Interviewer: A lysine on one of this target's loops meets two glutamates and a tyrosine of the starting design, a 77-residue minibinder. The target is a YqgF/RNase H-like domain-containing protein from Moraxellaceae, possibly just one domain of it.

Target sequence: MIRVGIDCGVKTGFAVATKGVLNRVETLTITKAMEAVKELHGQDPDLVVRIEDARLRKWFGRIDAEQAKYGAGVREGMGSVKRDCSIWEQFCKEQGIKFDLVHPAANMTKTKDAYFKKITGWVGRTSEHSRDAAMLIFGRLK

Starting binder: QPNRYYYIELFMGEPDFRAEYDAIMAEHDRKMAEAERRAREAAGDEEIDPDEASPEEMAVYEEEEASLQALVRRFQQ

Predicted complex (target, then binder):
Amino acid sequence: MIRVGIDCGVKTGFAVATKGVLNRVETLTITKAMEAVKELHGQDPDLVVRIEDARLRKWFGRIDAEQAKYGAGVREGMGSVKRDCSIWEQFCKEQGIKFDLVHPAANMTKTKDAYFKKITGWVGRTSEHSRDAAMLIFGRLK
Amino acid sequence: QPNRYYYIELFMGEPDFRAEYDAIMAEHDRKMAEAERRAREAAGDEEIDPDEASPEEMAVYEEEEASLQALVRRFQQ
Repeated sequence: MIRVGIDCGVKTGFAVATKGVLNRVETLTITKAMEAVKELHGQDPDLVVRIEDARLRKWFGRIDAEQAKYGAGVREGMGSVKRDCSIWEQFCKEQGIKFDLVHPAANMTKTKDAYFKKITGWVGRTSEHSRDAAMLIFGRLK
Repeated sequence: QPNRYYYIELFMGEPDFRAEYDAIMAEHDRKMAEAERRAREAAGDEEIDPDEASPEEMAVYEEEEASLQALVRRFQQ
């Protein structure tokens, strides 16, 4: 069973796992990520897309002091990500693709590359976005 | 091979679980901020690779992992 992790944004975090074992950890454009999901869904109709739902974040949640320092820019970036999450939900619904909306609180740890590679065994290039996407699916479900 | 994040999602609707989870995450954030500050101090004027983690930062991640595993195990019983 294939799982896809999506970290919404202009630079879209994209990760793929089979039975919790990661086989792709990439940063793609939104359209390339959607194209890849359609292709994978054709291979496995039971594929599930797991999307971190940024629309559930509150302005005073886990925004640290550094992010608060950049207030207006951070809020604008969050608005764009929320729109992208809505587009991803609409895409999955229109294509008949199974998906989960993951609450941000359940995945709050920002995992640096060194720790990510230690816990996953991943040996390729990553970005903050691709790691965040991978953590939505790594070791989850059968 | 239980996935702790699967169980975290399952238990997040329970107030006692959520309260302990939030406390673990708050402690992690505090310790990580201090570990990051110390790494910046140790680097001096050198630019820090944001993807590298100091030994102290690694220990903070490992402590969080252990705390989350223990929490999940208590609620699985």

What surrounds that lysine?

Designer: It is K112, which forms salt bridges with binder E36 and E57. Binder Y61 lies against it and hydrogen-bonds to the loop's backbone. Elsewhere, the binder's first helix sets Y5 against target M135 and R140, and pairs E9 with target R50 and R140. All structures and outcomes here are a model's predictions, with nothing measured in an assay.

Interviewer: The first trial is N3T+Y5E, both in helix 1. How does it fare?

Designer: Predicted affinity is lower, so the starting design remains the parent, the best so far. T3 still touches target G139, but E5 leaves M135 and R140 for A106, and binder E9 loses its bridge to R140. Glutamate probably cannot replace the ring's broad packing surface, though neither substitution is tested alone.

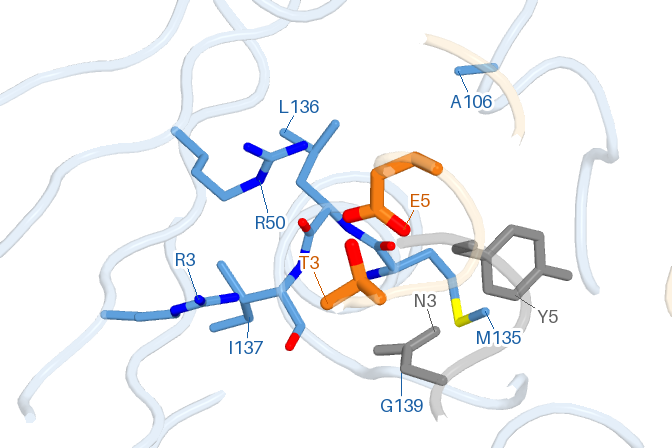
Y5E and N3T, with old side chains in gray, new ones in orange, and target residues including A106, M135 and G139 in blue. Each close-up shows one of several predicted models, with close polar atoms joined by dashes; the text counts only contacts that most of the models share.

Interviewer: What about P2D+N3R, at the entrance to helix 1?

Designer: It is a better predicted binder and becomes the parent. D2 grazes target I119, where proline had no stable partner, and position 3 moves from target G139 to L141. Binder R4 gains a hydrogen bond to Y115, and binder A53 and E57 settle against K112, although some packing on A105 and R140 goes. Arginine's longer reach may contribute.

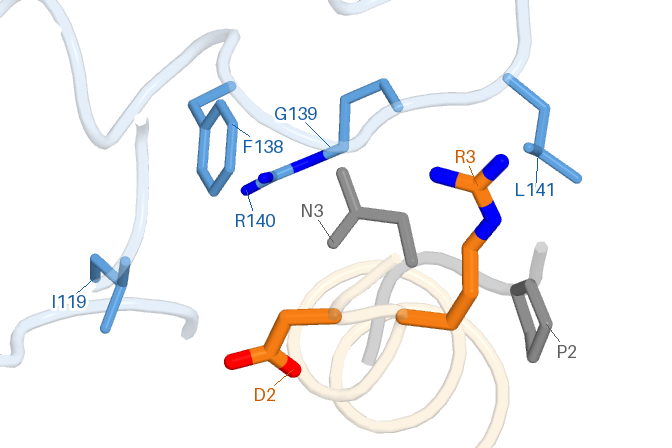
N3R and P2D near target I119, G139 and L141.

Interviewer: And I8M+D51E, in helix 1 and the loop before helix 3?

Designer: That pair is inferior by the score. M8 brushes target A106 and R140, where isoleucine had no lasting contact. E51 keeps the bridge to target R131 and bonds with the backbone of D113 and A114. However, binder R3, R4 and E36 lose their contacts with L141, Y115 and K112 respectively. The longer acid may shift how the binder sits.

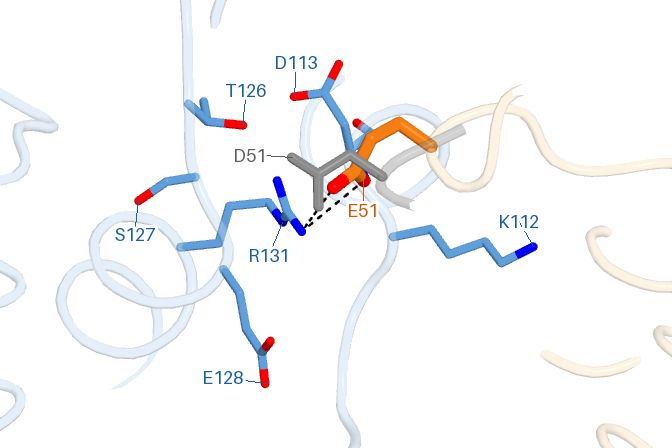
D51E beside target K112, D113 and R131.

Interviewer: What does E9W+P50E do?

Designer: The modelled interaction gets much weaker, and the binder cannot be placed reliably. In the parent, E9 bridges target R50 and R140, while loop residue P50 makes a backbone hydrogen bond with target K112. Putting a bulky neutral ring between two arginines is a plausible cause.

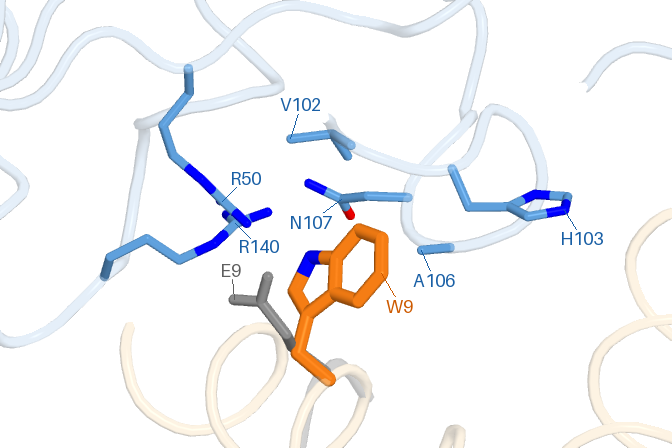
E9W laid onto the parent's pose, near target R50 and R140.

Interviewer: How does Q1Y+Y6W+E65F compare?

Designer: It is a far poorer predicted binder, with no trustworthy bound arrangement. The parent's Q1 has no settled contact, Y6 skims target G139 and L141, and E65 in helix 3 bonds with target Y115 and K118. The larger rings may fit badly, but I cannot say which matters.

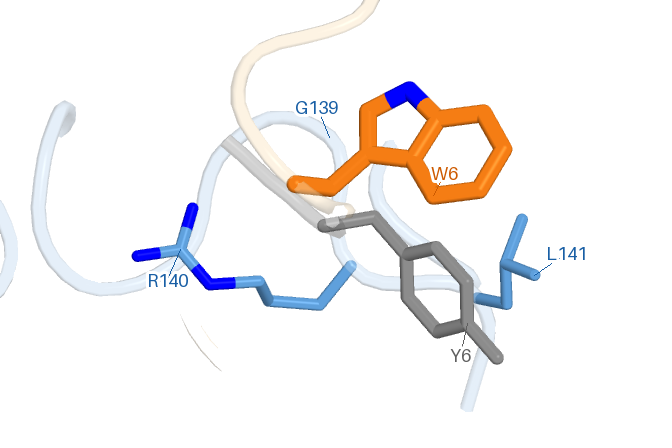
Y6W overlaid on the parent's pose, by target G139, R140 and L141.

Interviewer: What happens with M58A+E65P, both in helix 3?

Designer: Predicted affinity is far lower, and the binder's placement is uncertain. Alanine removes most of the side chain that rested on target A114 and Y115. Proline gives up E65's polar contacts and, lacking a backbone amide hydrogen, may also distort the helix.

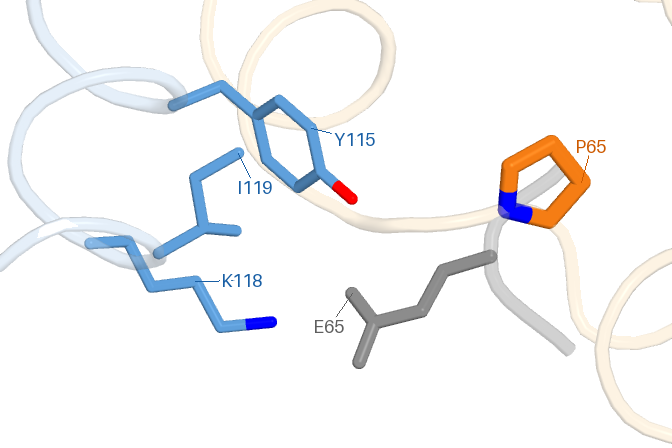
E65P on the parent's pose, with target Y115, K118 and I119.

Interviewer: And the trial with D2I+M12Y+D51F?

Designer: By the score it is far inferior. Position 2 trades a faint contact with target I119 for one with R140, and Y12 sits more firmly on A105 than methionine did. F51 leans on target D113 but loses aspartate's backbone bond there and its bridge to R131. Binder R4 also releases Y115. The new packing apparently fails to repay those losses.

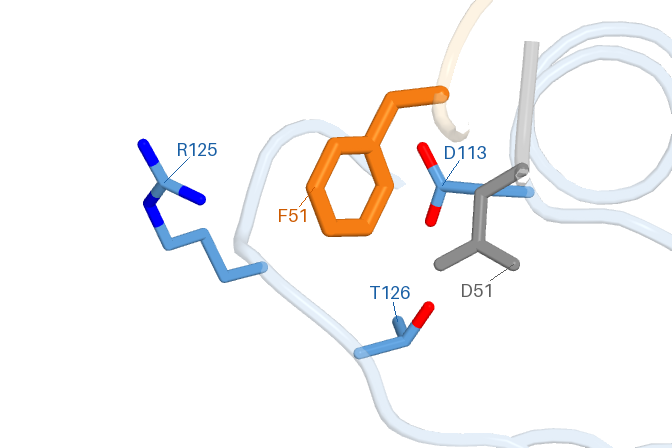
D51F near target D113, R125 and T126, with the parent laid onto the new pose.

Interviewer: Where does D51L+E57Q land?

Designer: It is a much poorer predicted binder, without a dependable docking position. Both substitutions neutralize acids that pair with target bases, D51 with R131 and E57 with K112. That suggests charge pairing matters along this edge.

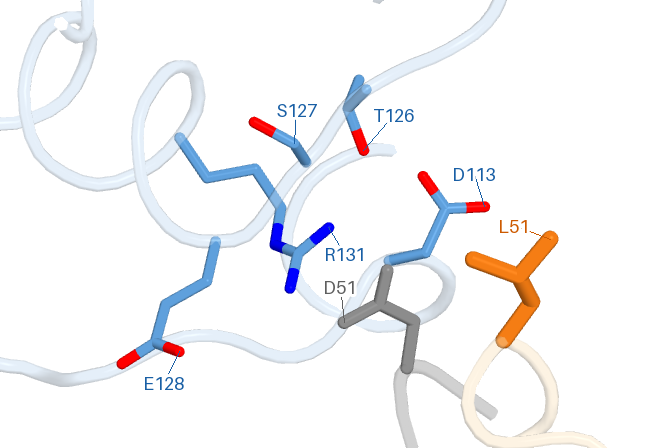
D51L superimposed on the parent's pose, near target D113 and R131.

Interviewer: R4I+M25Q+Q69L changes each helix. What is the result?

Designer: The modelled interaction gets weaker. I4 cannot make arginine's hydrogen bond to target Y115, and Q25 loses methionine's light touch on target M108 and T109. Binder E64 also stops packing against T109. Position 69 has no regular partner either way, so contacts disappear without replacement.

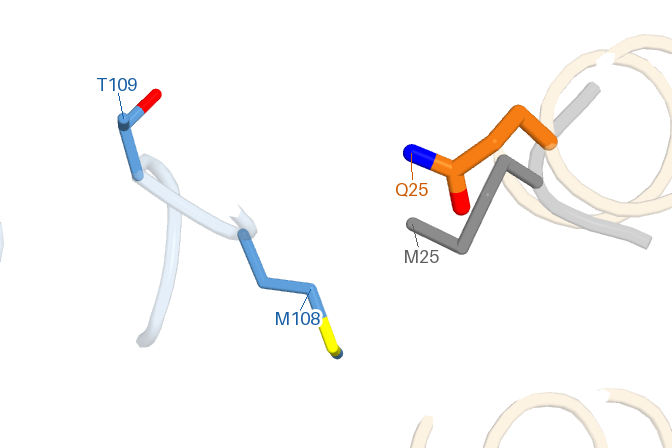
M25Q beside target M108 and T109.

Interviewer: What comes of M12L+A59Q+E65M?

Designer: Predicted affinity is higher, making this the new parent. L12 nestles against target A105 and A106, which methionine only grazed, and a branched nonpolar side chain plausibly suits those small alanines. Position 59 stays out of contact. M65 merely brushes target Y115, so E65's bonds to Y115 and K118 appear dispensable here. Binder Y5 and Y6 gain packing on R140, and Y6 adds a backbone bond to G139, while some packing on L141 and K112 goes. No single substitution can claim the gain.

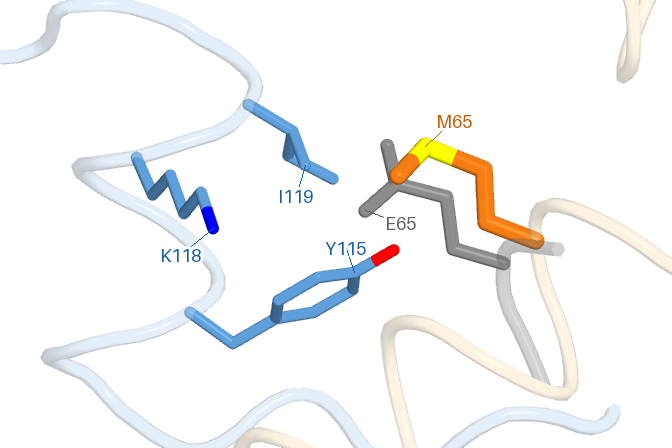
E65M with target Y115, K118 and I119.

Interviewer: Y5F+Y61F removes two hydroxyl groups. With what effect?

Designer: It is far inferior by the score. F5 keeps target M135 and R140 and adds M108, I119 and F138. F61, however, loses the hydrogen bonds to the backbone of target K110 and K112, keeping Y115 but sliding toward K118 and I119. Binder E36 loses its bridge to K112 too. I infer that Y61's hydroxyl holds the binder in register with that loop.

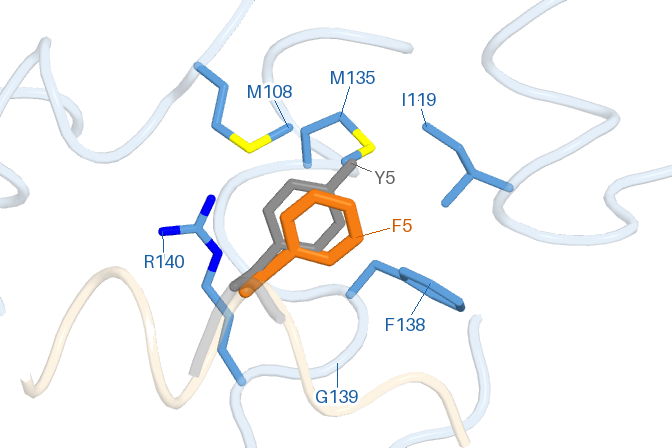
Y5F among target M108, I119, M135, F138 and R140.

Interviewer: How about M25F+E46R, in helix 2 and the following loop?

Designer: The modelled interaction gets stronger, and both substitutions carry forward into the parent. F25 covers target M108 and T109 as methionine did, perhaps more snugly with its rigid ring. Binder Y5 gains contact with F138, H28 with T109, and M58 with K118. Position 46 has no steady partner before or after, though its charge reversal could still contribute.

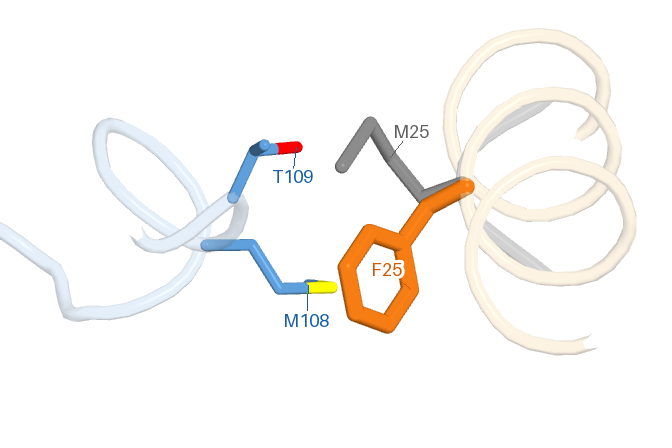
M25F beside target M108 and T109.

Interviewer: What follows from D2P+F25Q+E57S?

Designer: Predicted affinity is much lower. P2 loses a slight contact with target G139, Q25 exchanges packing on M108 and T109 for a hydrogen bond to T109, and S57 gives up the K112 salt bridge. Binder E36, P50 and A53 gain contacts with K112, seemingly too little to replace the ring and the charge.

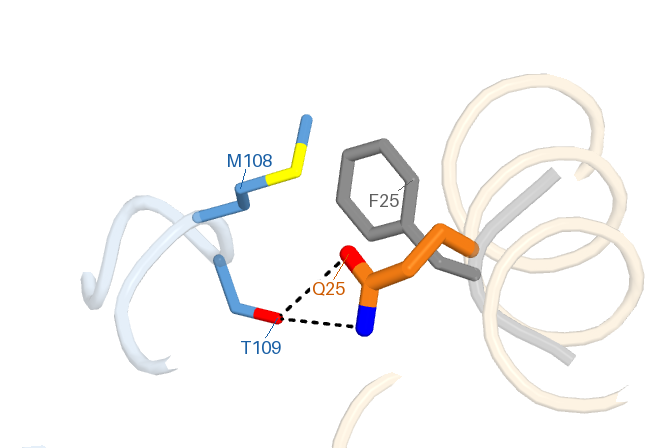
F25Q next to target M108 and T109.

Interviewer: And D2P+D45G, both outside the helices?

Designer: This is a far poorer predicted binder. P2 skims target F138 as well as G139, and position 45 remains without a partner. Binder F25 loses T109, while binder D51 gains a backbone bond to A114. These modest changes do not explain so large a drop.

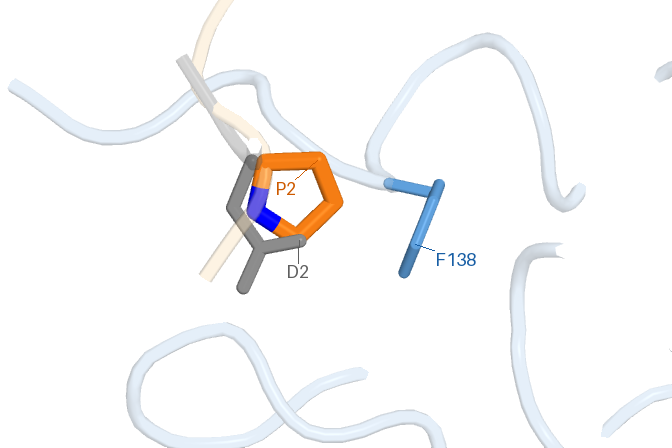
D2P near target F138.

Interviewer: How does R3N+F25M+Y61F turn out?

Designer: The modelled interaction gets far weaker, and no reliable complex emerges. Two substitutions restore starting residues, replacing R3, which grazes target G139 and K142, and F25, which covers M108 and T109. The third again removes the hydroxyl that bonds to the target loop. That fits a role for Y61 without isolating it.

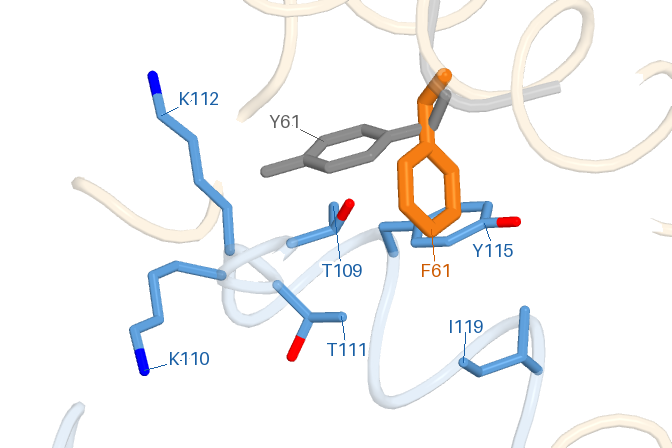
Y61F laid onto the parent's pose, with target K110, K112 and Y115.

Interviewer: What about R3N+F25Q+E64L?

Designer: It is far inferior by the score, with its position on the target unresolved. In the parent, F25 and E64 both lie against target T109, and E64 hydrogen-bonds to it. Losing the ring and the hydrogen-bonding group together may undo that patch, and losing R3 may add to the cost.

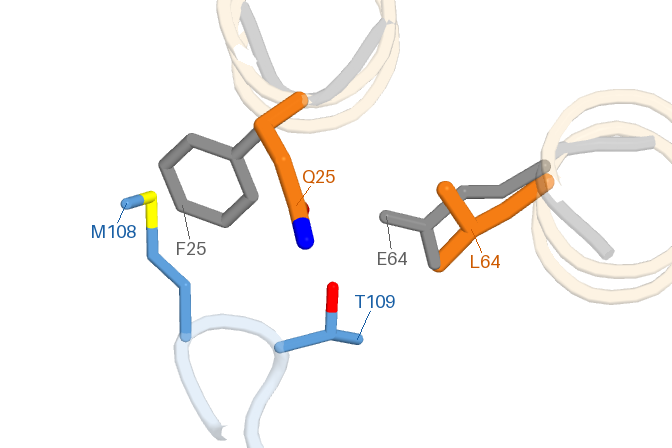
F25Q and E64L on the parent's pose, beside target M108 and T109.

Interviewer: Which design is best overall?

Designer: The one carrying P2D+N3R+M12L+M25F+E46R+A59Q+E65M. It is a far better predicted binder than the starting design, and its interface is modelled with confidence.

Final binder: QDRRYYYIELFLGEPDFRAEYDAIFAEHDRKMAEAERRAREAAGDREIDPDEASPEEMQVYEEEMASLQALVRRFQQ

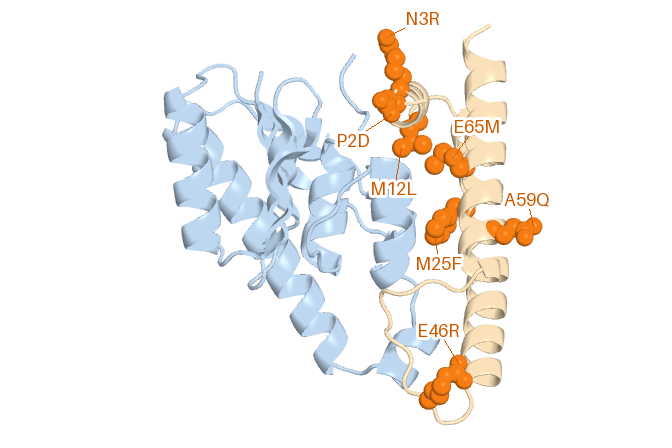
The final complex, with the target in pale blue, the binder in pale orange, and side chains that differ from the start as orange spheres.

Interviewer: So what does this target want from a binder?

Designer: The predictions favor nonpolar packing flanked by acids, although substitutions always come in groups, so each position's role is an inference. On the binder, they favor tyrosine at 61, whose ring and hydroxyl both engage the K112 loop. They also favor tyrosines at 5 and 6 around target R140, leucine at 12 against A105 and A106, phenylalanine at 25 over M108 and T109, and methionine at 58 on A114 and Y115.

Around those, binder acids meet target bases: E9 with R50 and R140, E36 and E57 with K112, D51 with R131, and E62 with K118. Binder E64 supplies a hydrogen bond to T109. D2 and R3 also seem worth keeping, despite their faint contacts.

The predictions disfavor designs that neutralize the acids at 9, 51 or 57, lengthen D51, put glutamine at 25, introduce proline at 2 or within helix 3, or strip the hydroxyl from Y61.